An arginine on a strand of the putative adenylyl cyclase CyaB marked the site addressed by a 115-residue nanobody, with nonpolar and acidic side chains nearby. Every structure and binding outcome described here was computed, and none was measured. Residues are numbered sequentially along each chain, not by an antibody scheme.

Target sequence: MARNVEIKARVDSLAVLEPLAAALSGQEPVSLEQDDTFFTCTHGRLKLRAFADGTGELIFYRRADEAGPKESFYSISPTDAPDTLRETLTLAYGAIGRVKKHRVVFMAGRTRIHLDRVEGLGEFLELEVVLRDGESADAGYEEARTLMSSLGVAPTQLVPGAYLDLLAGTARA

Starting binder: QLQLVESGGGLVQAGGSMRLSCAASRNLRLYTLGWHRQAPGKQRELVAKISLGRTSYADSVKGRFTISRDNTKNTVYLQMNSLKVEDTAVYYCAAESIRSFLDYWGQGTQVTVSS

Predicted structure:
Amino acid sequence: MARNVEIKARVDSLAVLEPLAAALSGQEPVSLEQDDTFFTCTHGRLKLRAFADGTGELIFYRRADEAGPKESFYSISPTDAPDTLRETLTLAYGAIGRVKKHRVVFMAGRTRIHLDRVEGLGEFLELEVVLRDGESADAGYEEARTLMSSLGVAPTQLVPGAYLDLLAGTARA
Amino acid sequence: QLQLVESGGGLVQAGGSMRLSCAASRNLRLYTLGWHRQAPGKQRELVAKISLGRTSYADSVKGRFTISRDNTKNTVYLQMNSLKVEDTAVYYCAAESIRSFLDYWGQGTQVTVSS
């Protein structure tokens, strides 16, 4: 099981952020398509992430639903059969939503800088600082805040919750 | 599921050289690759890491060890030069998925440096 410190920010333009993320990373980015199905879960969030290559990951995670840097706890089980797993879990627990996005990942040391274009929502930045075993989250919080400043991201841009929650807000009558 | 198999370990004299190989069962393009080592009675330590052309090294091996990859052979290498007795350890190949936080590890290969 793993821990990280995360932030999510709404941004006006990923094009402005891309050169800044590239400079912080110094590496070629990776482009991903992610198709996340969320299921009913009483102890946290449960999602199945399908990738374009036909593989997937079943992801359990728990984190505070507040804005700002926050610690996330997660456990991941890979699958080579995401479509049938999605069907099975939908029957067993019910699907509560689906989030599709294009993600560009810049690796900057132990931090993943995610530039996200989320279908139905717009453009976002995510930072994920991977914590070492037994490390206090405080160092991760400071690292996240430093990177926010370097990327020109103000605290007022930070959003709570998952993309799923944001989509539910826009879709409600 | 990614599988990693190390080879190239063995016995070598101090001052000598050795090349470790790590064969992967799948393309390595979406992974940060590394070599770790664990000496008897010590904690496992990162030795070298490579991600899309950027490399980094532990201070104890800088200038002596070189990590590289061959994407056509799905293989990552550790070239070890000017070997010292303190380099004696089990060396592990590791891959961290760029798209997730999953880590994959080989079973290790023993490197023994004799004086």

That arginine, target Arg112, formed a salt bridge with binder Glu96 and hydrogen bonds to the CDR3 backbone at Ser97, Ile98 and Ser100. CDR2 lay against target Gln27 and Val30, while CDR1 reached Val30 and Asp80. All edits were made in the binder, and each mutant was built on and compared with the template, the best design so far.

Modeling suggested that, upon Ile98→Phe, the binder lost much of its affinity. The CDR3 isoleucine had nestled among target Val30, Val105 and Met107, and the mutant could not be placed reliably. An aromatic ring was probably too bulky for this nonpolar patch.

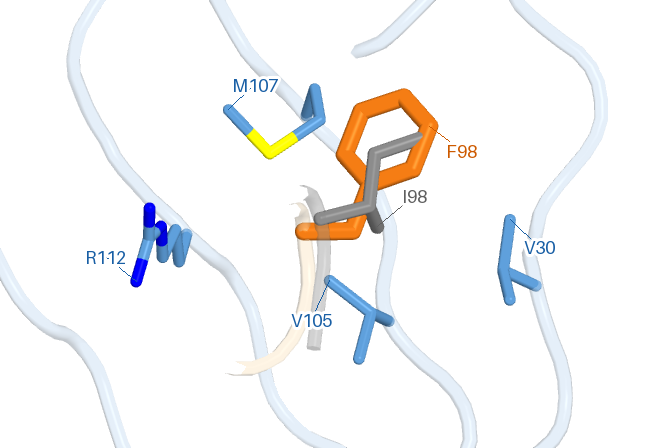
Ile98→Phe beside target Val30, Val105, Met107 and Arg112, with the old side chain gray, the new one orange and target residues blue. Throughout, dashed lines are the polar contacts of just the one model drawn; the description keeps to bonds found in a majority of the models.

Arg54→Thr appeared to leave predicted potency level with the template. In CDR2, threonine rested against target Gln27 as arginine had, suggesting that this contact needed neither length nor charge. The edit was not kept.

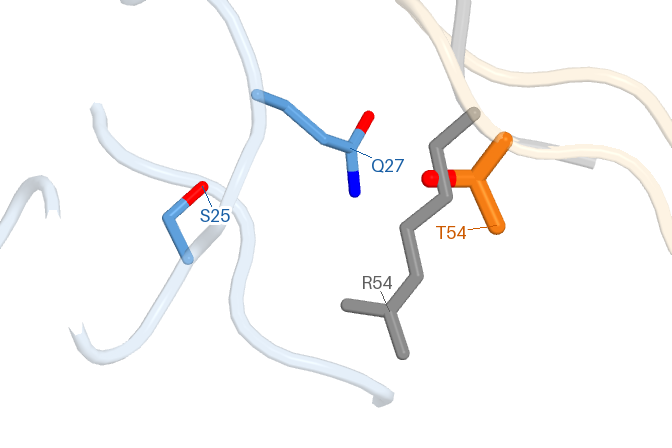
Arg54→Thr near target Ser25 and Gln27.

Arg54→Asn + Arg99→Tyr likely gave a far poorer binder. In CDR3, Arg99 had lain against target Leu32 and Phe51, paired with Asp53 and hydrogen-bonded to Thr55. No dependable complex emerged. Tyrosine cannot supply that salt bridge, although the two edits were not separated.

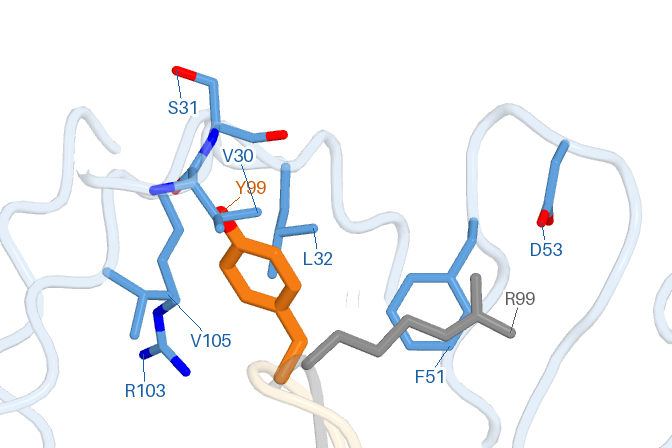
Arg99→Tyr, overlaid on the template's pose, near target Leu32, Phe51 and Asp53.

There was reason to expect that Ser51→Phe + Phe101→Asn made binding neither stronger nor weaker. CDR2 position 51 exchanged a hydrogen bond to target Gln27 for packing against Gln27 and Val30. CDR3 position 101 traded broad aromatic packing for hydrogen bonds to target Asn4, Tyr74 and Arg112, still leaning on Tyr74. The edits may have been neutral or offsetting, and neither was kept.

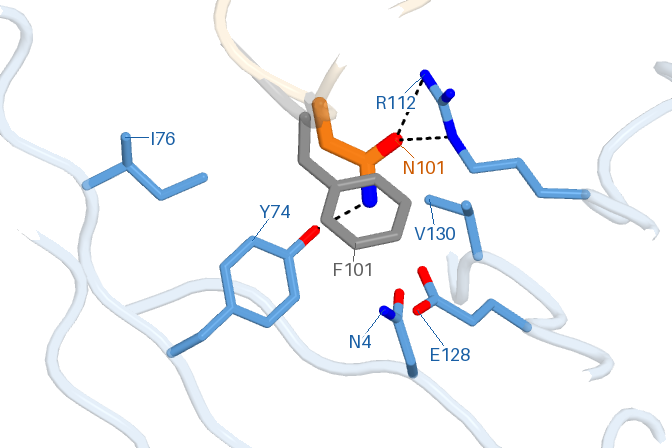
Phe101→Asn among target Asn4, Tyr74, Arg112 and Glu128.

In the Arg99→Gly + Ser100→His + Phe101→Tyr mutant, predicted recognition of the target was far poorer. The edits removed the CDR3 side chains that had bonded to target Asp53, Thr55 and Glu57, and no convincing pose remained. Glycine may also have loosened the loop, but no single edit could be blamed.

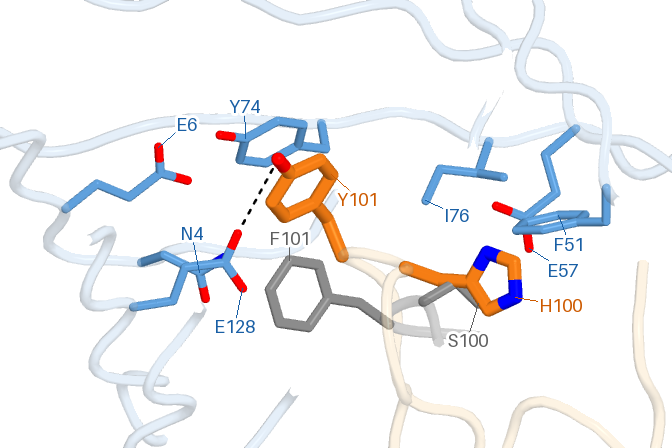
Ser100→His and Phe101→Tyr near target Glu57, Tyr74 and Glu128.

The Arg26→His + Glu96→Tyr + Ile98→Tyr mutant was modeled as a much worse binder, with uncertain placement. Binder Arg26, in CDR1, and Glu96 had formed salt bridges with target Asp80 and Arg112, respectively. Losing these charges or again putting a ring at position 98 could account for the result.

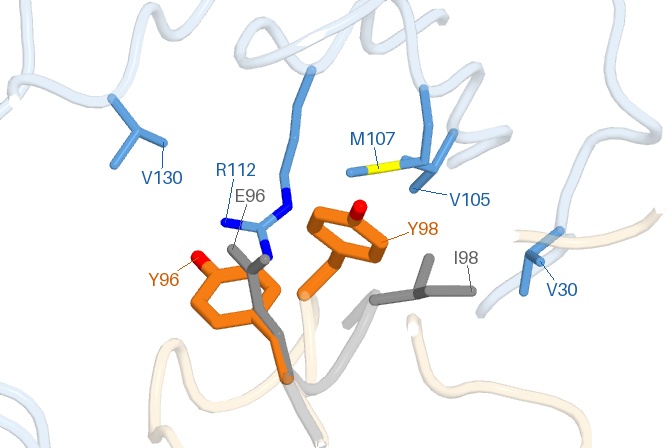
Glu96→Tyr and Ile98→Tyr, overlaid on the template's pose, near target Val105, Met107 and Arg112.

Modeling suggested that, upon Phe101→Pro, the binder gained affinity. Phenylalanine had touched target Asn4, Tyr74, Arg112, Glu128 and Val130, whereas proline sat against Tyr74, Ile76 and Arg112. Binder Leu30 also eased away from target Val30. Proline restricts the backbone, so the gain may have come from holding CDR3 in a suitable shape. This mutant became the template.

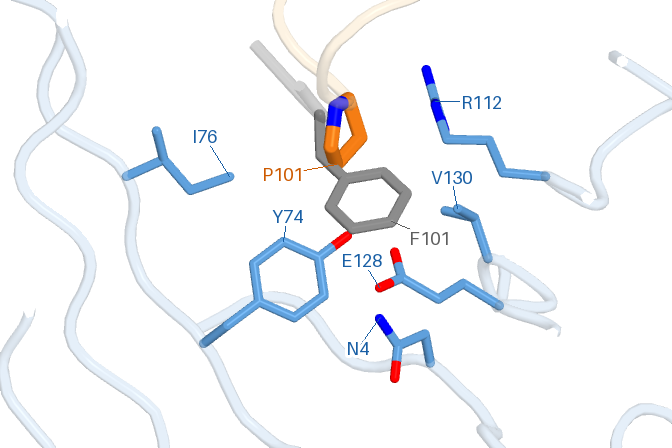
Phe101→Pro among target Tyr74, Ile76, Arg112 and Val130.

Pro101→Gln was predicted to render the binder less potent. Glutamine hydrogen-bonded to target Tyr74 and Glu128, and binder Leu30 regained target Val30, but binder Ile98 lost target Val105. The new bonds apparently did not repay the cost of a flexible, polar residue, and proline stayed.

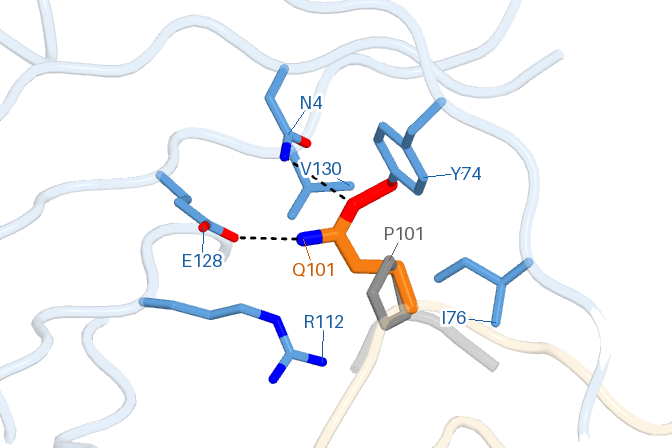
Pro101→Gln among target Tyr74, Arg112, Glu128 and Val130.

Leu30→Tyr + Gly53→Ser likely gave a better binder. In CDR1, leucine had only grazed the target, while tyrosine covered its Val30 and Leu32. In CDR2, glycine had made no lasting contact, while serine bonded to target Glu28 through backbone and side chain. Binder Ser51 moved its hydrogen bond from target Gln27 to Glu28, and binder Thr32 took up one with Gln27. Either the packing or the polar network could explain the gain, and both edits entered the template.

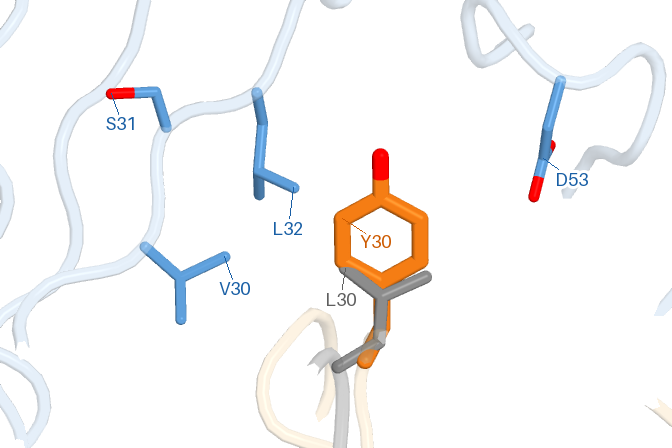
Leu30→Tyr beside target Val30, Leu32 and Asp53.

There was reason to expect that Ser51→Leu + Arg54→Thr weakened binding. Leucine met target Gln27 and Met107 but lacked serine's bond to Glu28. Threonine only brushed Gln27, giving up arginine's packing and backbone bond with Glu28, and binder Thr32 lost its bond to Gln27. Threonine had been tolerated before this network formed, so its cost, if any, may have depended on context. Both edits were dropped.

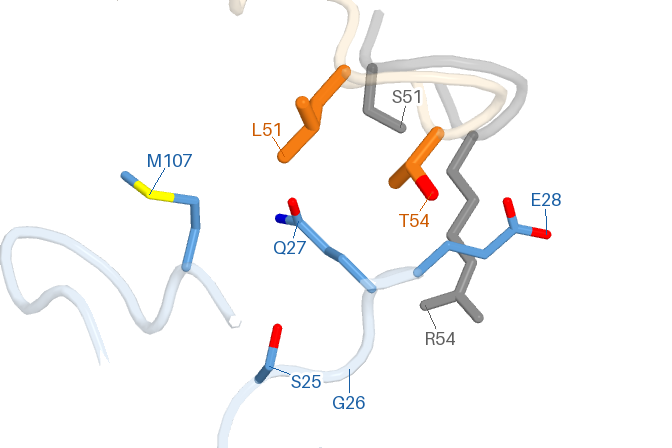
Ser51→Leu and Arg54→Thr near target Gln27, Glu28 and Met107.

In the Ser51→Leu + Leu52→Lys + Ile98→Val mutant, computed recognition was intact. The hydrogen bonds from binder positions 32 and 51 were again lost, but the CDR2 lysine bonded to the backbone of target Pro29. Valine fitted against target Val30, Val105 and Met107, and binder Glu96 regained its salt bridge to Arg112. Gains and losses may have balanced, and the template was unchanged.

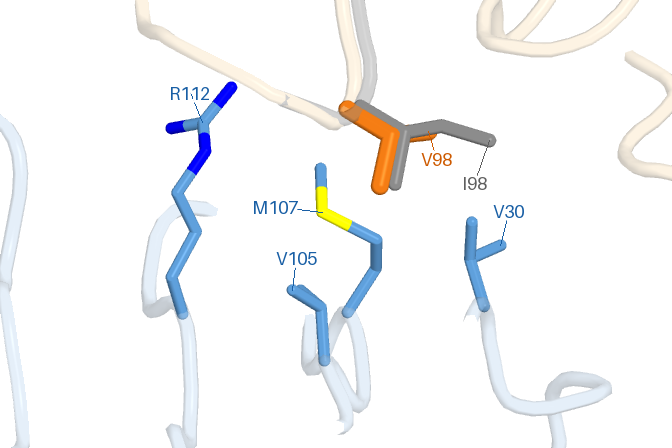
Ile98→Val among target Val30, Val105, Met107 and Arg112.

The Leu52→Ile + Ser97→Arg mutant was predicted to be a far worse binder. The original residues had made backbone hydrogen bonds to target Glu28 and Arg112, respectively. A second arginine near Arg112 could bring crowding and repulsion, but there was no reliable pose to confirm this or to clear the isoleucine.

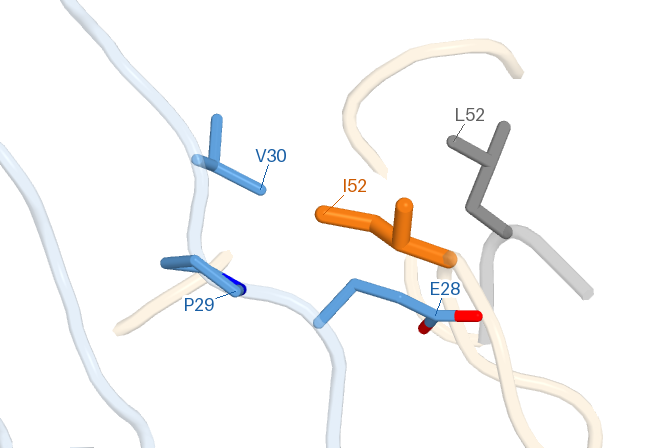
Leu52→Ile, overlaid on the template's pose, beside target Glu28, Pro29 and Val30.

Modeling suggested that, upon Ser51→Lys + Ile98→Lys + Ser100→Gln, affinity fell sharply. The two serines had bonded to target Glu28 and Glu57, and the mutant found no settled arrangement. A charge in the nonpolar patch around target Val105 was one plausible cause, and longer side chains at the serine sites were another.

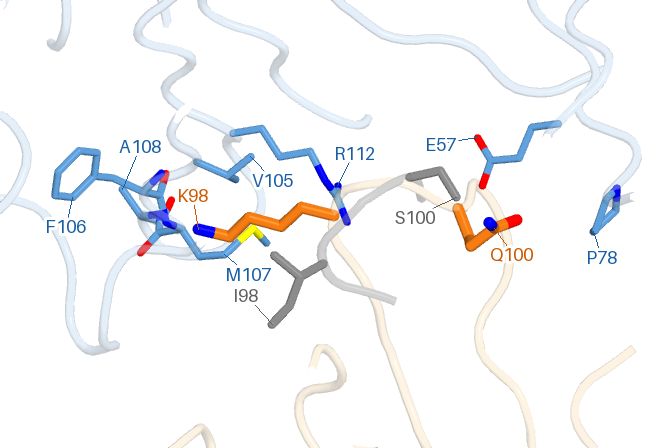
Ile98→Lys and Ser100→Gln, overlaid on the template's pose, near target Glu57, Val105 and Arg112.

Tyr30→Phe + Pro101→Glu was expected to render the binder far less potent. Tyrosine had covered target Val30 and Leu32, and proline had touched Tyr74, Ile76, Arg112 and Val130. The new contacts could not be established. Glutamate may have relaxed the loop and been repelled by target Glu128, though the missing hydroxyl could also have mattered.

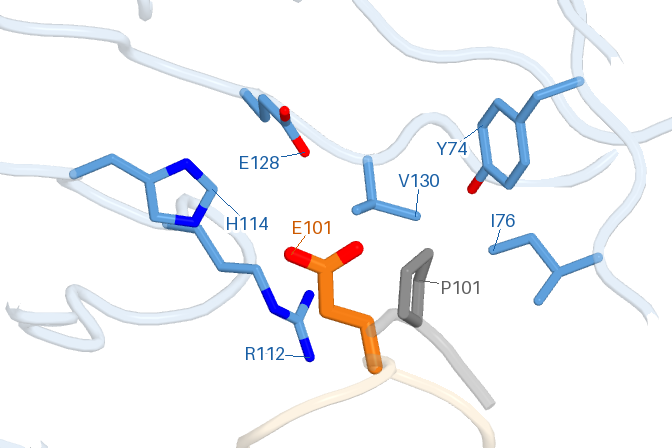
Pro101→Glu, overlaid on the template's pose, near target Tyr74, Arg112 and Glu128.

Arg29→Lys + Leu52→Lys + Ile98→Val likely produced a better binder. CDR1 position 29 had no persistent target contact before or after. Binder Lys52 kept leucine's contacts with target Glu28, and Val98 kept isoleucine's with Val30, Val105 and Arg112. Only packing of binder Thr32 against target Gln27 was new, so the contacts did little to explain the gain. All three edits were carried forward.

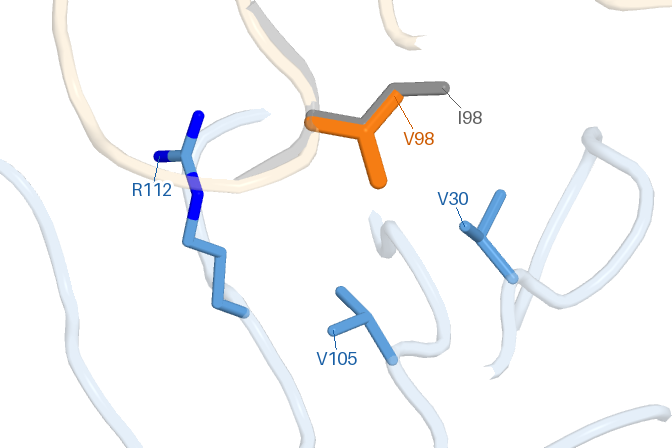
Ile98→Val beside target Val30, Val105 and Arg112.

There was reason to expect that Ser97→Gln + Val98→Tyr + Ser100→Phe made binding much weaker. All three original residues had held target Arg112 through their backbones, and Ser100 had also bonded to target Glu57. No credible complex was obtained, perhaps because larger side chains kept CDR3 from approaching closely.

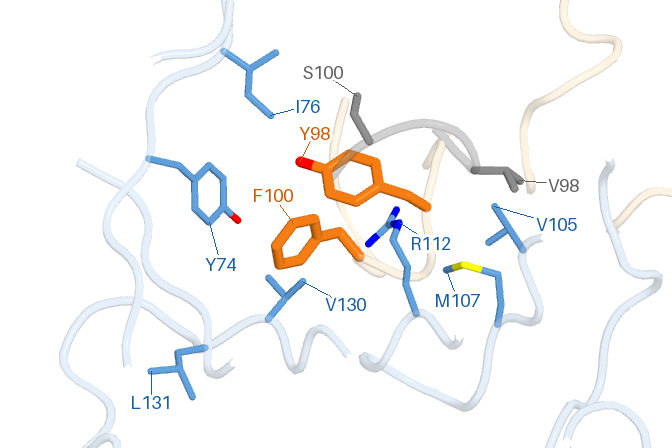
Val98→Tyr and Ser100→Phe, overlaid on the template's pose, near target Tyr74, Val105 and Arg112.

In the Arg26→Tyr + Tyr30→Arg + Thr32→Tyr mutant, predicted recognition was far poorer. Position 26 lost its salt bridge to target Asp80, and position 30 exchanged packing against target Val30 and Leu32 for a salt bridge with Asp53. Binder Tyr32 left target Gln27 for Met107 and the Glu28 backbone, while binder Ser51 gained bonds to Gln27 and Lys52 stopped packing against Glu28. The new contacts apparently did not compensate, and the template stood.

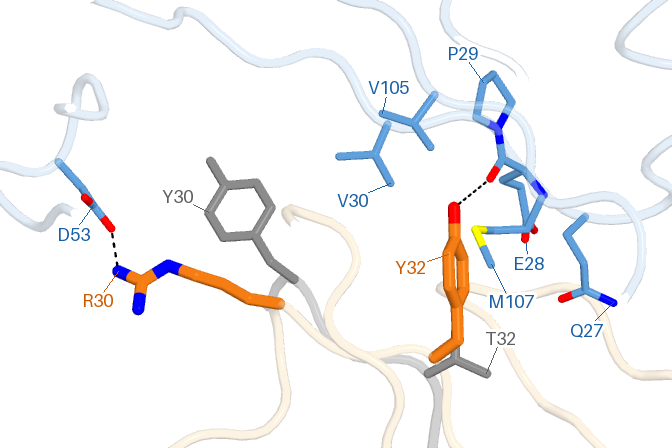
Tyr30→Arg and Thr32→Tyr near target Gln27, Glu28, Asp53 and Met107.

The best design overall carried Arg29→Lys + Leu30→Tyr + Leu52→Lys + Gly53→Ser + Ile98→Val + Phe101→Pro. It was predicted to bind far better than the starting nanobody, through a confidently modeled interface.

Final binder: QLQLVESGGGLVQAGGSMRLSCAASRNLKYYTLGWHRQAPGKQRELVAKISKSRTSYADSVKGRFTISRDNTKNTVYLQMNSLKVEDTAVYYCAAESVRSPLDYWGQGTQVTVSS

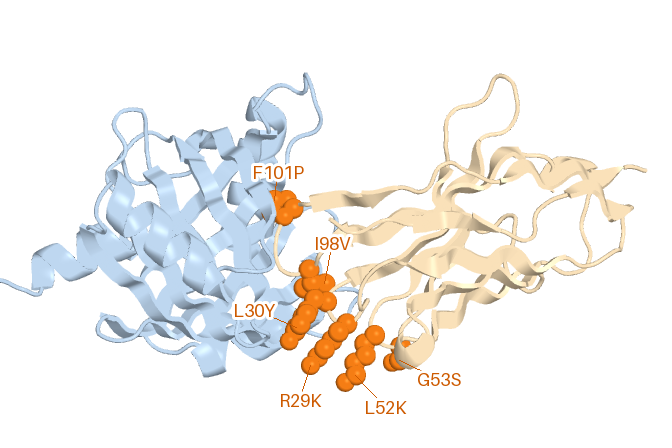
The final complex, with the target pale blue, the binder pale orange and side chains that differ from the start as orange spheres.

Overall, the predictions favored a CDR3 whose backbone lay close to target Arg112, with Glu96 supplying the countercharge. Its preferred residues were small serines at 97 and 100, valine or isoleucine at 98 for the target's nonpolar patch, arginine at 99 for target Asp53, and proline at 101 against target Tyr74 and Ile76. Binder Leu102, never edited, covered target Ile76 and Pro78. Elsewhere, the favored binder had Arg26 facing target Asp80, Tyr30 over target Val30 and Leu32, and small hydroxyl side chains at 32, 51 and 53 bonding to target Gln27 and Glu28.

The predictions disfavored an aromatic ring at binder position 98 and glutamine in place of Pro101, both shown by single edits. Combined edits argued, less directly, against bulk at 97 and 100, charge at 98 or 101, removal of the salt bridges, and disruption of the hydrogen bonds around target Gln27 and Glu28.